# Nanobody substitutions at the surface of a DUF4326 protein

## The target and its site

The target is a DUF4326 domain-containing protein from a Caulobacteraceae bacterium, and the sequence used here may represent one domain of it. The site spans helices and neighbouring loops that mix aromatic, aliphatic, polar and charged side chains. The binder is a nanobody (VHH) of 122 residues, with three complementarity-determining loops, CDR1 to CDR3.

Target sequence: MHDKTTVVHNKKTPYEIYIGRPSKWGNPFKVGIHGKRGECIELYRDWIHQPKQKELFDAAQKELKGKVLGCWCSPNPCHGDVLKEIVDSL

Starting binder sequence: QVQLQESGGGLVQAGGSLRLSCAASGNIGDFRFDGWYRQAPGKERELVAGILSGGNAVYADSVKGRFTISRDNAKNTVYLQMNSLKPEDTAVYYCAVTDLGSRGSGEPESYWGQGTQVTVSS

Predicted starting complex, target first:
């Protein structure tokens, strides 16, 4: 098992865990509703780090670390980059 | 039931100021995104400004430096301070709240106000 978590395009690369909507990992901030893409990613970063999200944050570290994560966005920036930061950081 | 009531709209001359308020009744919780949106005749509704619990705010490019969003948690009210108003700001302004608490499938619920007219005359 690799220690490094990877984000891939779900239609181009085999993956282990889907991180898009409607999964619990999906970004709840929608482009056009809550801002532009970059703003929605930063909103996600702030959201997942809030104390009320501790359960999801801890689950990410347990369930996603070292996995290949699939989403629609790769290689474009997305919320998967935030999840990778959480699980790969110390 | 959550209900949102906008107030503070009206007619103002270009260069003037207005402050919009959006009071929520009911309990949405502390974990939310509050937004102001506007729709001018013949145009799509657009986000004007939004604020996340914890204070991060986003603004449309057309209003940066002129409009400020803020939230008073104790009053369950979000505000939009609109300065240096232009005729192009004329629209119906809507507030909306996205509840970001755990509510099932991971799609958060949104609640919308009825709208308040802002008219800026030259």
């Amino acid at each position: 098992m690799h220690d490094k978590t990877t984000v891939v395009h779900n239609k181009k690369t085999p993956y282990e865990i889907y991180i898009g909507r409607p999964s619990k990992w999906g970004n709840p901030f929608k482009v056009g509703i809550h801002g532009k893409r970059g703003e929605c990613i930063e909103l996600y970063r702030d959201w997942i780090h809030q104390p009320k999200q501790k359960e999801l944050f801890d689950a990410a570290q347990k369930e996603l670390k070292g996995k290949v994560l699939g989403c629609w966005c790769s290689p474009n920036p997305c919320h998967g980059d935030v999840l990778k930061e959480i699980v790969d950081s110390l | 039931q959550v209900q949102l009531q906008e107030s503070g709209g009206g007619l103002v001359q270009a260069g003037g100021s207005l402050r919009l308020s959006c009071a929520a009744s009911g309990n949405i919780g502390d974990f939310r995104f509050d937004g102001w949106y506007r729709q001018a005749p013949g145009k799509e509704r657009e986000l004007v400004a939004g604020i996340l619990s914890g204070g991060n705010a986003v603004y449309a490019d057309s209003v940066k430096g002129r409009f400020t969003i803020s939230r008073d948690n104790a009053k369950n009210t979000v505000y939009l301070q609109m300065n240096s108003l232009k005729p192009e700001d004329t629209a119906v302004y809507y507030c909306a709240v996205t509840d970001l608490g755990s509510r099932g499938s991971g799609e958060p619920e949104s609640y919308w106000g009825q709208g308040t007219q802002v008219t800026v005359s030259s």

Residues are numbered sequentially along each chain, not by an antibody convention. All structures are computational predictions, and every outcome is calculated from the modelled interface rather than measured. Each variant is made from and compared with the working design, meaning the best design up to that point. Initially this is the starting binder, which cannot be placed on the target with confidence.

## Binder position 33 in CDR1

The main point about F33M is that it is predicted to weaken the interaction with the target. The substitution replaces an aromatic ring with a flexible, still hydrophobic side chain. Neither version has a reliable pose, so contacts cannot explain the difference, and the binder keeps Phe33.

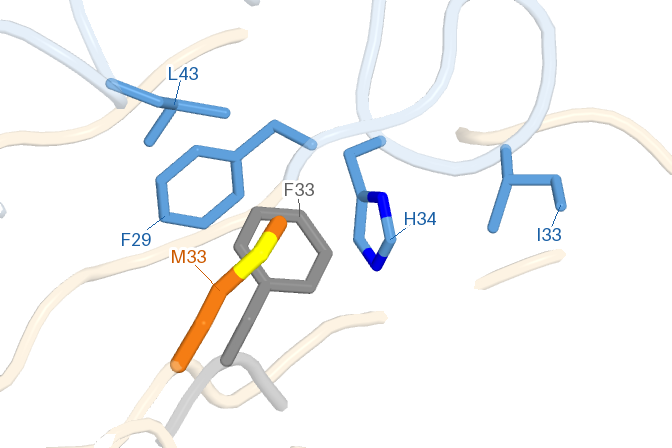
F33M is shown with the old side chain in gray, the new one in orange, and target Phe29, Ile33, His34 and Leu43 in blue. Throughout, dashed lines are the polar contacts of just the one model drawn; the text counts only contacts that most of the models share.

When F33K is modelled, the complex with the target is destabilized. Lysine puts a positive charge where there was a nonpolar ring, which would be costly if the position were buried. The pose remains uncertain, so this is conjecture, and the substitution is dropped.

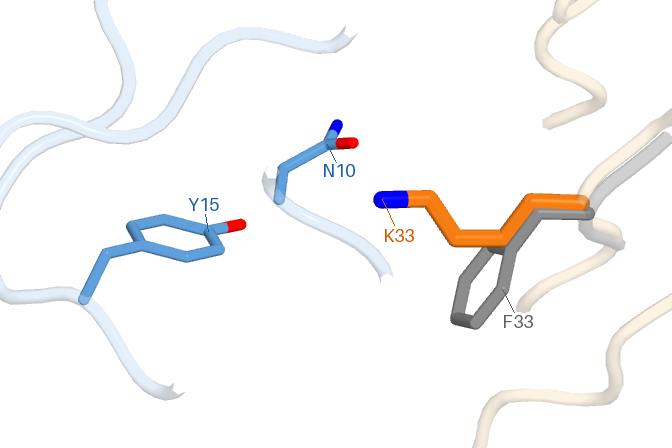
F33K is shown with target Asn10 and Tyr15, with the old binder superimposed on the new pose.

The F33I variant is expected to bind more weakly than the working design, and it is also set aside. Again there is no dependable pose. Because branched, hydrophobic isoleucine loses ground just as methionine and lysine do, hydrophobicity alone seems insufficient here, and the size or flatness of the ring may matter.

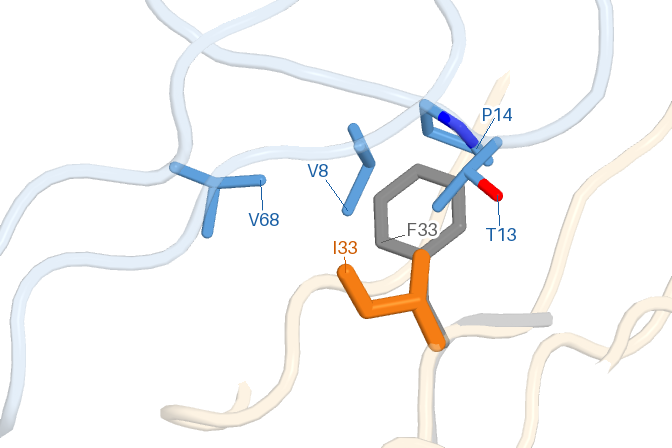
F33I is shown with target Val8, Thr13, Pro14 and Val68, with the old binder superimposed on the new pose.

Taken together, F33W and the CDR2 substitution S53I are predicted to leave the interaction about the same. This variant does have interpretable contacts: binder Trp33 lies against target His34 and Leu43, and binder Ile53 forms a backbone hydrogen bond with target Gln50. The result fits a preference for an aromatic residue at position 33, although either substitution could be masking the effect of the other. Neither is carried forward.

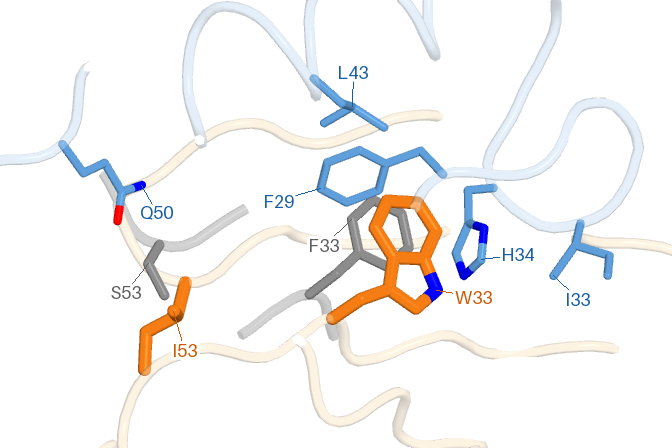
F33W and S53I are shown with target Phe29, Ile33, His34, Leu43 and Gln50.

## The flanks of the site

When N56R in CDR2 and G104Y in CDR3 are modelled together, the complex is stabilized. The binder, unlike the starting sequence, now takes a defined pose. Its Arg56 rests against target Glu42 and Leu43 and forms salt bridges with Glu42 and Asp46, while its Tyr104 meets target Lys24 and Leu56.

Target Glu42 and Asp46 lie about a helical turn apart, an arrangement that suits arginine, whose long stem can cover nonpolar surface while its charged end reaches the carboxylates. Tyrosine adds a broad ring where glycine has no side chain. Either could account for the gain, and both enter the working design.

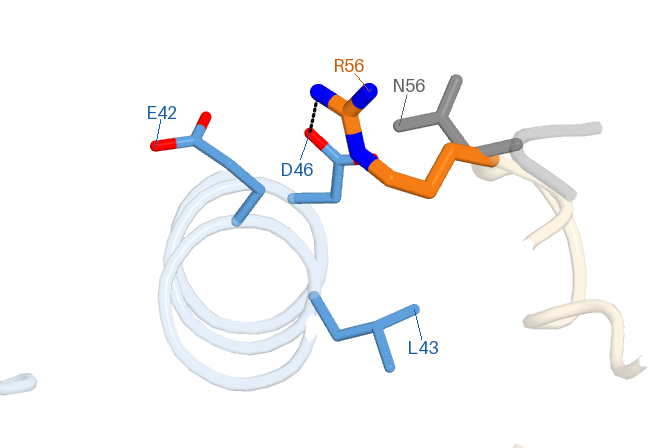
N56R is shown with target Glu42, Leu43 and Asp46.

The Y104H variant is expected to bind on par with the working design. The smaller histidine ring only grazes target Lys24 and no longer reaches Leu56, and binder Leu52 loses its contact with target Trp47. These losses carry no clear cost, which suggests that the interface depends little on the particular packing of tyrosine. Tyr104 stays.

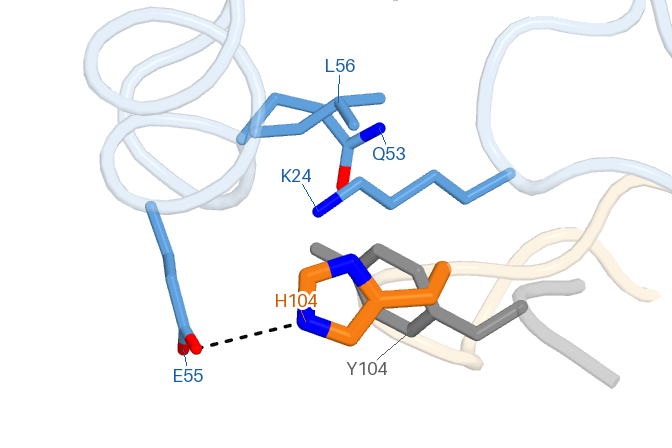
Y104H is shown with target Lys24, Gln53, Glu55 and Leu56.

For D30P in CDR1, the prediction is an essentially unchanged interaction. Binder Asp30 has only a glancing contact with target Lys52, and proline makes no persistent contact. Elsewhere, binder Arg56 gains packing against target Asp46 but loses its salt bridge with Glu42, and binder Tyr104 leaves target Lys24. The rearrangement brings no net benefit, so Asp30 is retained.

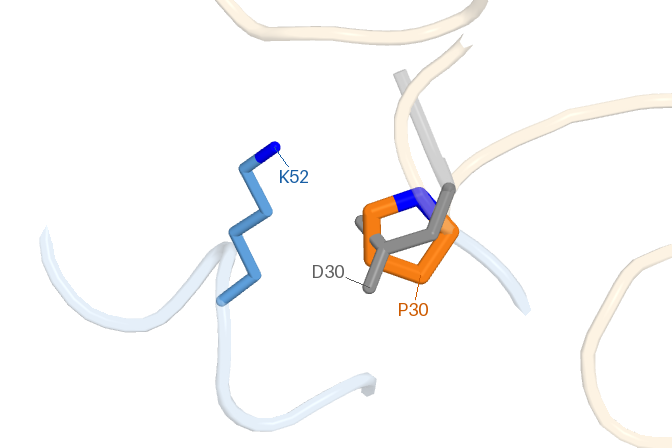
D30P is shown with target Lys52.

## The surface around target Phe29, His34 and Trp47

When L100G in CDR3 is modelled, the complex is strongly destabilized. Binder Leu100 sits against target Pro28, Phe29 and Trp47, whereas the glycine variant can no longer be positioned reliably. Leucine is well suited to covering this cluster of nonpolar rings. Removing it probably takes away an anchor, and the flexibility of glycine may also loosen the loop. Leu100 is kept.

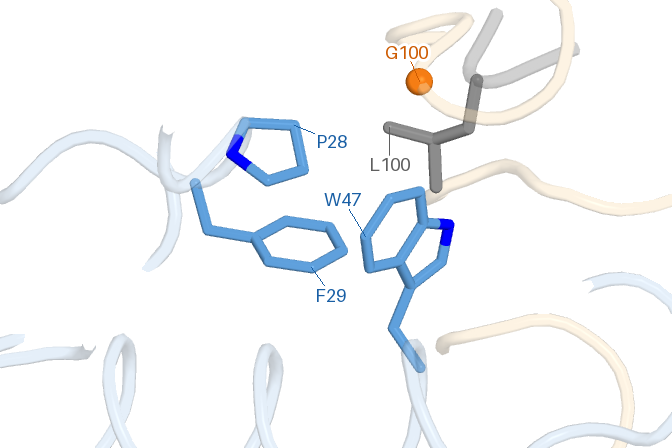
L100G is shown with target Pro28, Phe29 and Trp47.

The T98I variant, also in CDR3, is expected to bind far more weakly than the working design. Binder Thr98 forms a hydrogen bond with target His34, and with isoleucine the pose becomes uncertain. Both side chains branch at the beta carbon, but isoleucine is larger and has no hydroxyl group. The loss of a polar partner for the histidine, crowding, or both may be responsible, and Thr98 stays.

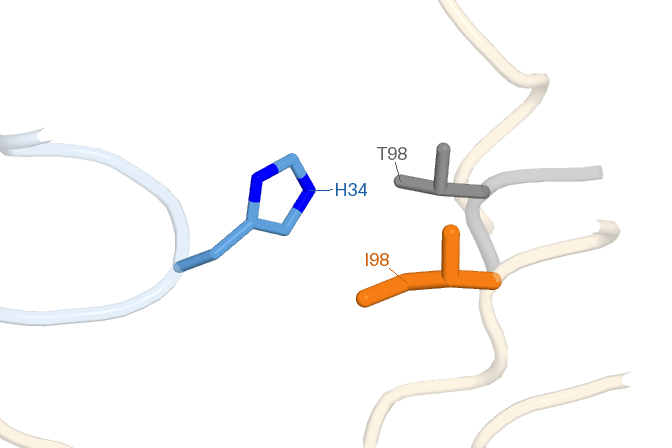
T98I is shown with target His34.

The finding for G54Y in CDR2 is that it leaves the predicted interaction much as it was. Binder Gly54 just brushes target Gln50, while tyrosine lies against Asp46 and Gln50. Binder Tyr37 and Thr98 also gain packing with target Ile33 and His34, respectively. However, binder Phe33 loses target Phe29 and Leu43, and binder Leu52 loses target Trp47. The new contacts appear to come at the expense of existing hydrophobic ones, and the substitution is not adopted.

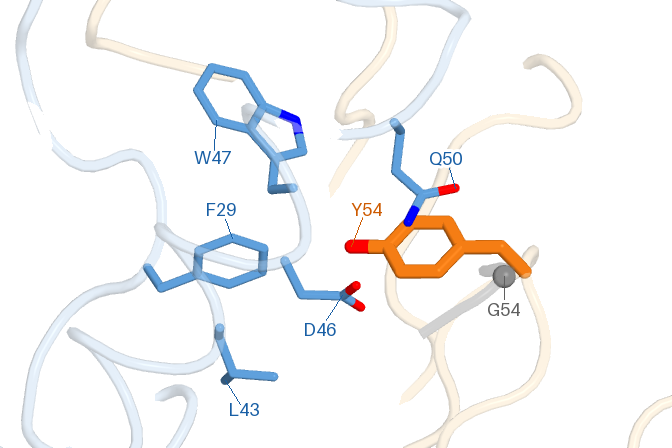
G54Y is shown with target Phe29, Leu43, Asp46, Trp47 and Gln50.

Modelling L52W in CDR2 gives a greatly destabilized complex. Binder Leu52 nestles among target Phe29, Leu43, Asp46 and Trp47, and the tryptophan variant has no trustworthy pose. A position with such close neighbours probably lacks room for an indole ring, even though the surface is largely hydrophobic. The working design keeps Leu52.

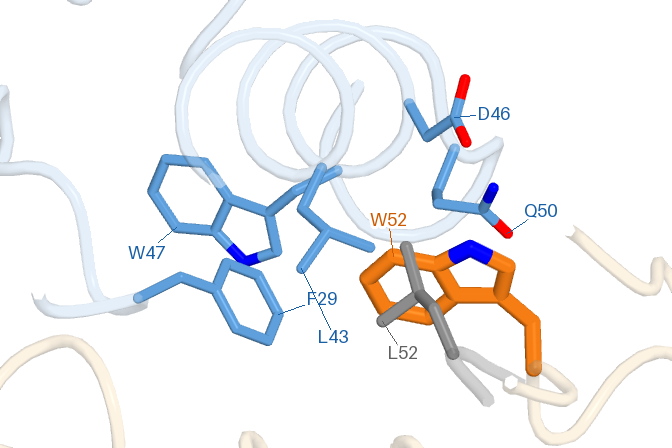
L52W is shown with target Phe29, Leu43, Asp46, Trp47 and Gln50.

## The polar rim

The S53N variant is expected to bind more strongly than the working design. Serine and asparagine at this CDR2 position both make a backbone hydrogen bond with target Gln50, as isoleucine does in the earlier paired variant. The only new feature is that binder Lys64 comes close to target Lys36, a pairing of like charges that should not help. The contacts therefore do not explain the gain. Asn53 is carried forward.

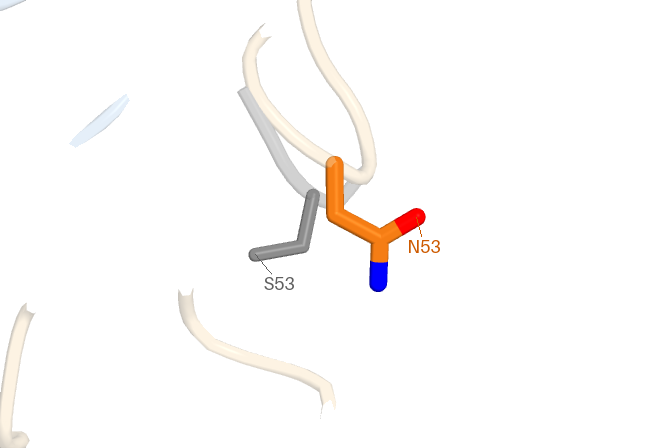
S53N is shown in close-up, with no target residue near enough to be drawn.

The point to note about R103L in CDR3 is that it is computed to have little effect on the interaction. Binder Arg103 only skims target Trp47 and Gln53, and leucine has no lasting contact. Binder Tyr37 gains packing with target Ile33, and binder Lys64 moves away from target Lys36. The arginine seems to contribute little in this pose, but replacing it offers no advantage, so it remains.

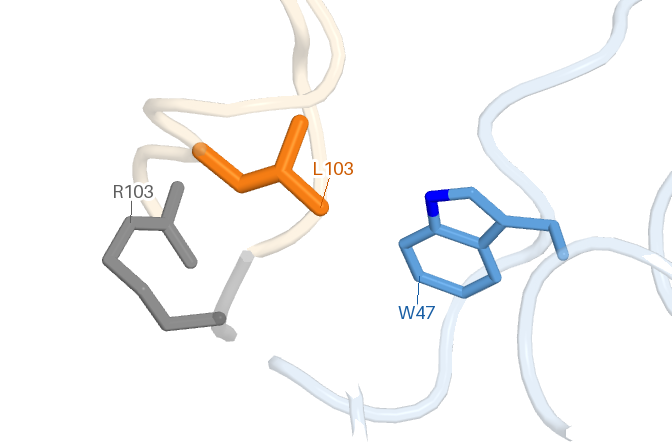
R103L is shown with target Trp47, with the old binder superimposed on the new pose.

When Y104F is modelled, the stability of the complex is largely unaffected. In the current working design, binder Tyr104 makes only marginal contact with target Pro22, whereas phenylalanine settles against target Lys24. Together with the histidine variant, this suggests that the tyrosine hydroxyl is dispensable and that several kinds of ring are acceptable. Tyr104 is again retained.

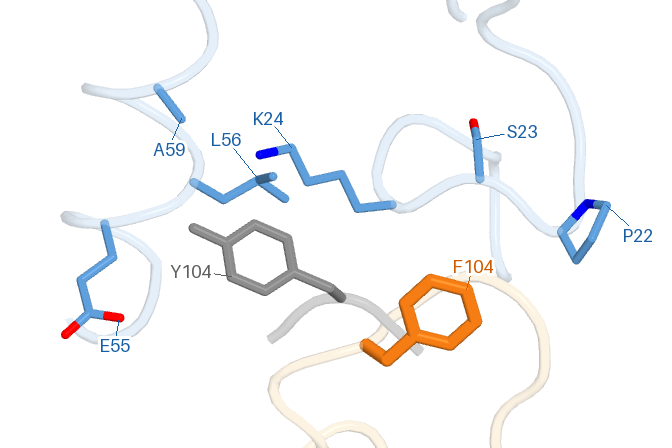
Y104F is shown with target Pro22, Ser23, Lys24, Glu55, Leu56 and Ala59.

The Y59R variant is predicted to bind about as well as the working design and is not adopted. At this CDR2 position, tyrosine and arginine alike make only slight contact with target Glu39, and no salt bridge forms. As with R103L, binder Tyr37 gains contact with target Ile33, and binder Lys64 separates from target Lys36. Placing a positive charge near an acidic residue is apparently not enough unless the geometry lets them pair.

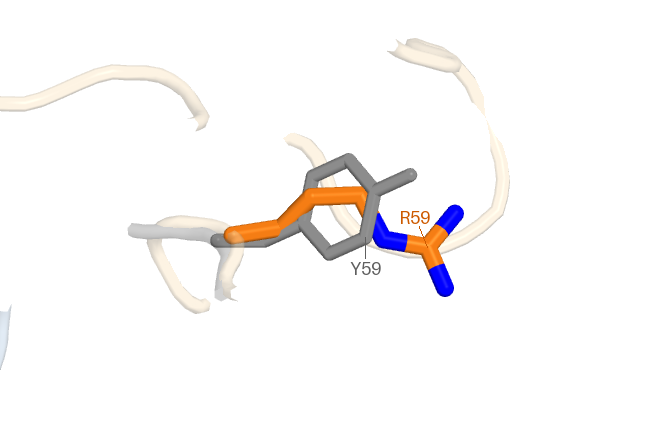
Y59R is shown in close-up, with no target residue near enough to be drawn.

The main point about F31D in CDR1 is that it is predicted to strengthen the interaction greatly. Binder Phe31 lies against target Trp47, Gln50, Lys52 and Gln53. Aspartate keeps the contact with Lys52 and forms hydrogen bonds with Trp47 and Gln53. Elsewhere, binder Tyr37 gains packing with target Ile33, while binder Leu100 loses it with target Trp47.

This part of the target offers hydrogen-bond donors, in the indole of tryptophan and the amide of glutamine, beside a positively charged lysine. A phenyl ring can cover these groups, but a carboxylate can pair with them, which probably explains why the smaller residue fares better. Asp31 joins the working design.

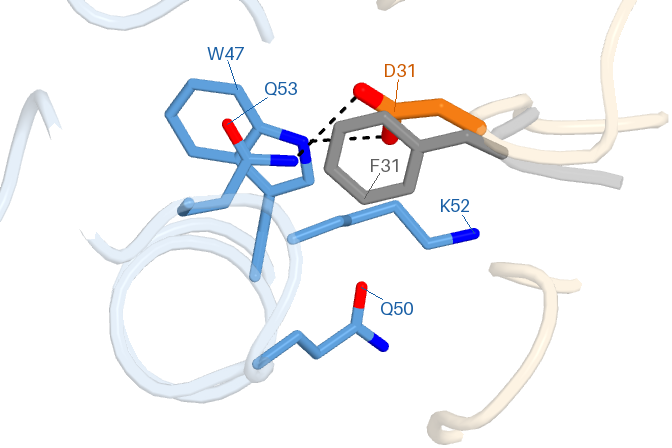
F31D is shown with target Trp47, Gln50, Lys52 and Gln53.

When G54S in CDR2 and S102R in CDR3 are modelled together, the complex is about as stable as before. Binder Ser54 forms a hydrogen bond with target Asp46, in place of the faint contact between glycine and Gln50. Position 102 has no consistent target contact as either serine or arginine.

Binder Asn53 exchanges its backbone hydrogen bond with target Gln50 for a side-chain one, and binder Thr98 gains packing with target His34. Against this, binder Asp31 loses target Lys52, and binder Arg56 loses its salt bridge with target Glu42. As with G54Y, gains and losses seem to cancel, and neither substitution is kept.

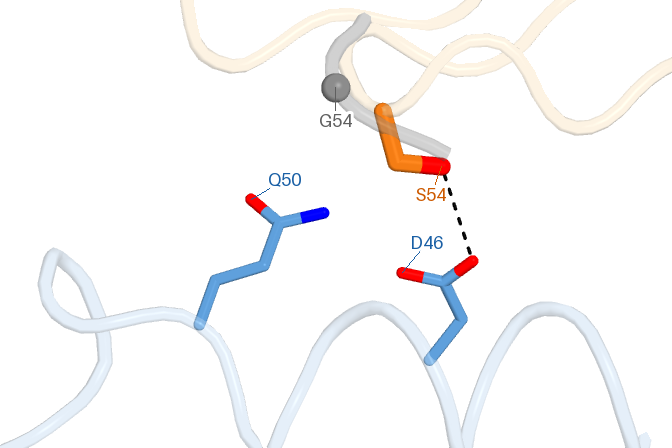
G54S is shown with target Asp46 and Gln50.

## The interface as a whole

The best design overall carries F31D, S53N, N56R and G104Y. Its interface is modelled with confidence, and it is predicted to bind far better than the starting nanobody.

Final binder sequence: QVQLQESGGGLVQAGGSLRLSCAASGNIGDDRFDGWYRQAPGKERELVAGILNGGRAVYADSVKGRFTISRDNAKNTVYLQMNSLKPEDTAVYYCAVTDLGSRYSGEPESYWGQGTQVTVSS

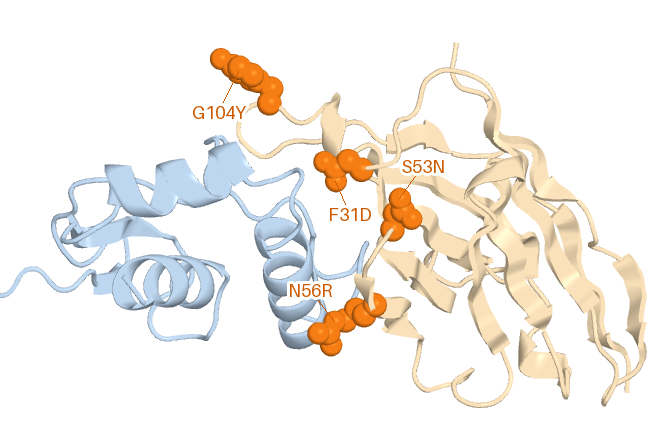
The whole final complex is shown with the target in pale blue, the binder in pale orange, and the side chains that differ from the start as orange spheres.

The predictions favor a closely fitted hydrophobic centre. Binder Phe33, Leu52 and Leu100 converge on target Phe29 and between them cover Pro28, His34, Leu43 and Trp47. Position 33 appears to prefer an aromatic ring, positions 52 and 100 are well served by leucine, and position 98 suits a small hydrogen-bonding side chain facing target His34.

Around this centre, the predictions favor polar residues with specific partners. The clearest case is aspartate at binder position 31, facing target Trp47, Lys52 and Gln53. Arginine at 56 complements target Glu42 and Asp46, although its benefit is not separated from that of Tyr104, and asparagine at 53 is favored for reasons the contacts do not reveal. The final model also has salt bridges from binder Asp30 to target Lys52, binder Asp61 to target Lys36, and binder Glu107 to target Arg21 and Lys30, whose individual value in this design is untested.

The changes to avoid, according to the predictions, are removing the ring at binder position 33, enlarging Leu52 to tryptophan, replacing Thr98 with a bulkier nonpolar residue and stripping the side chain from Leu100. The alternatives tried at positions 30, 54, 59, 102 and 103, and other rings at 104, are tolerated but bring no clear gain in predicted binding.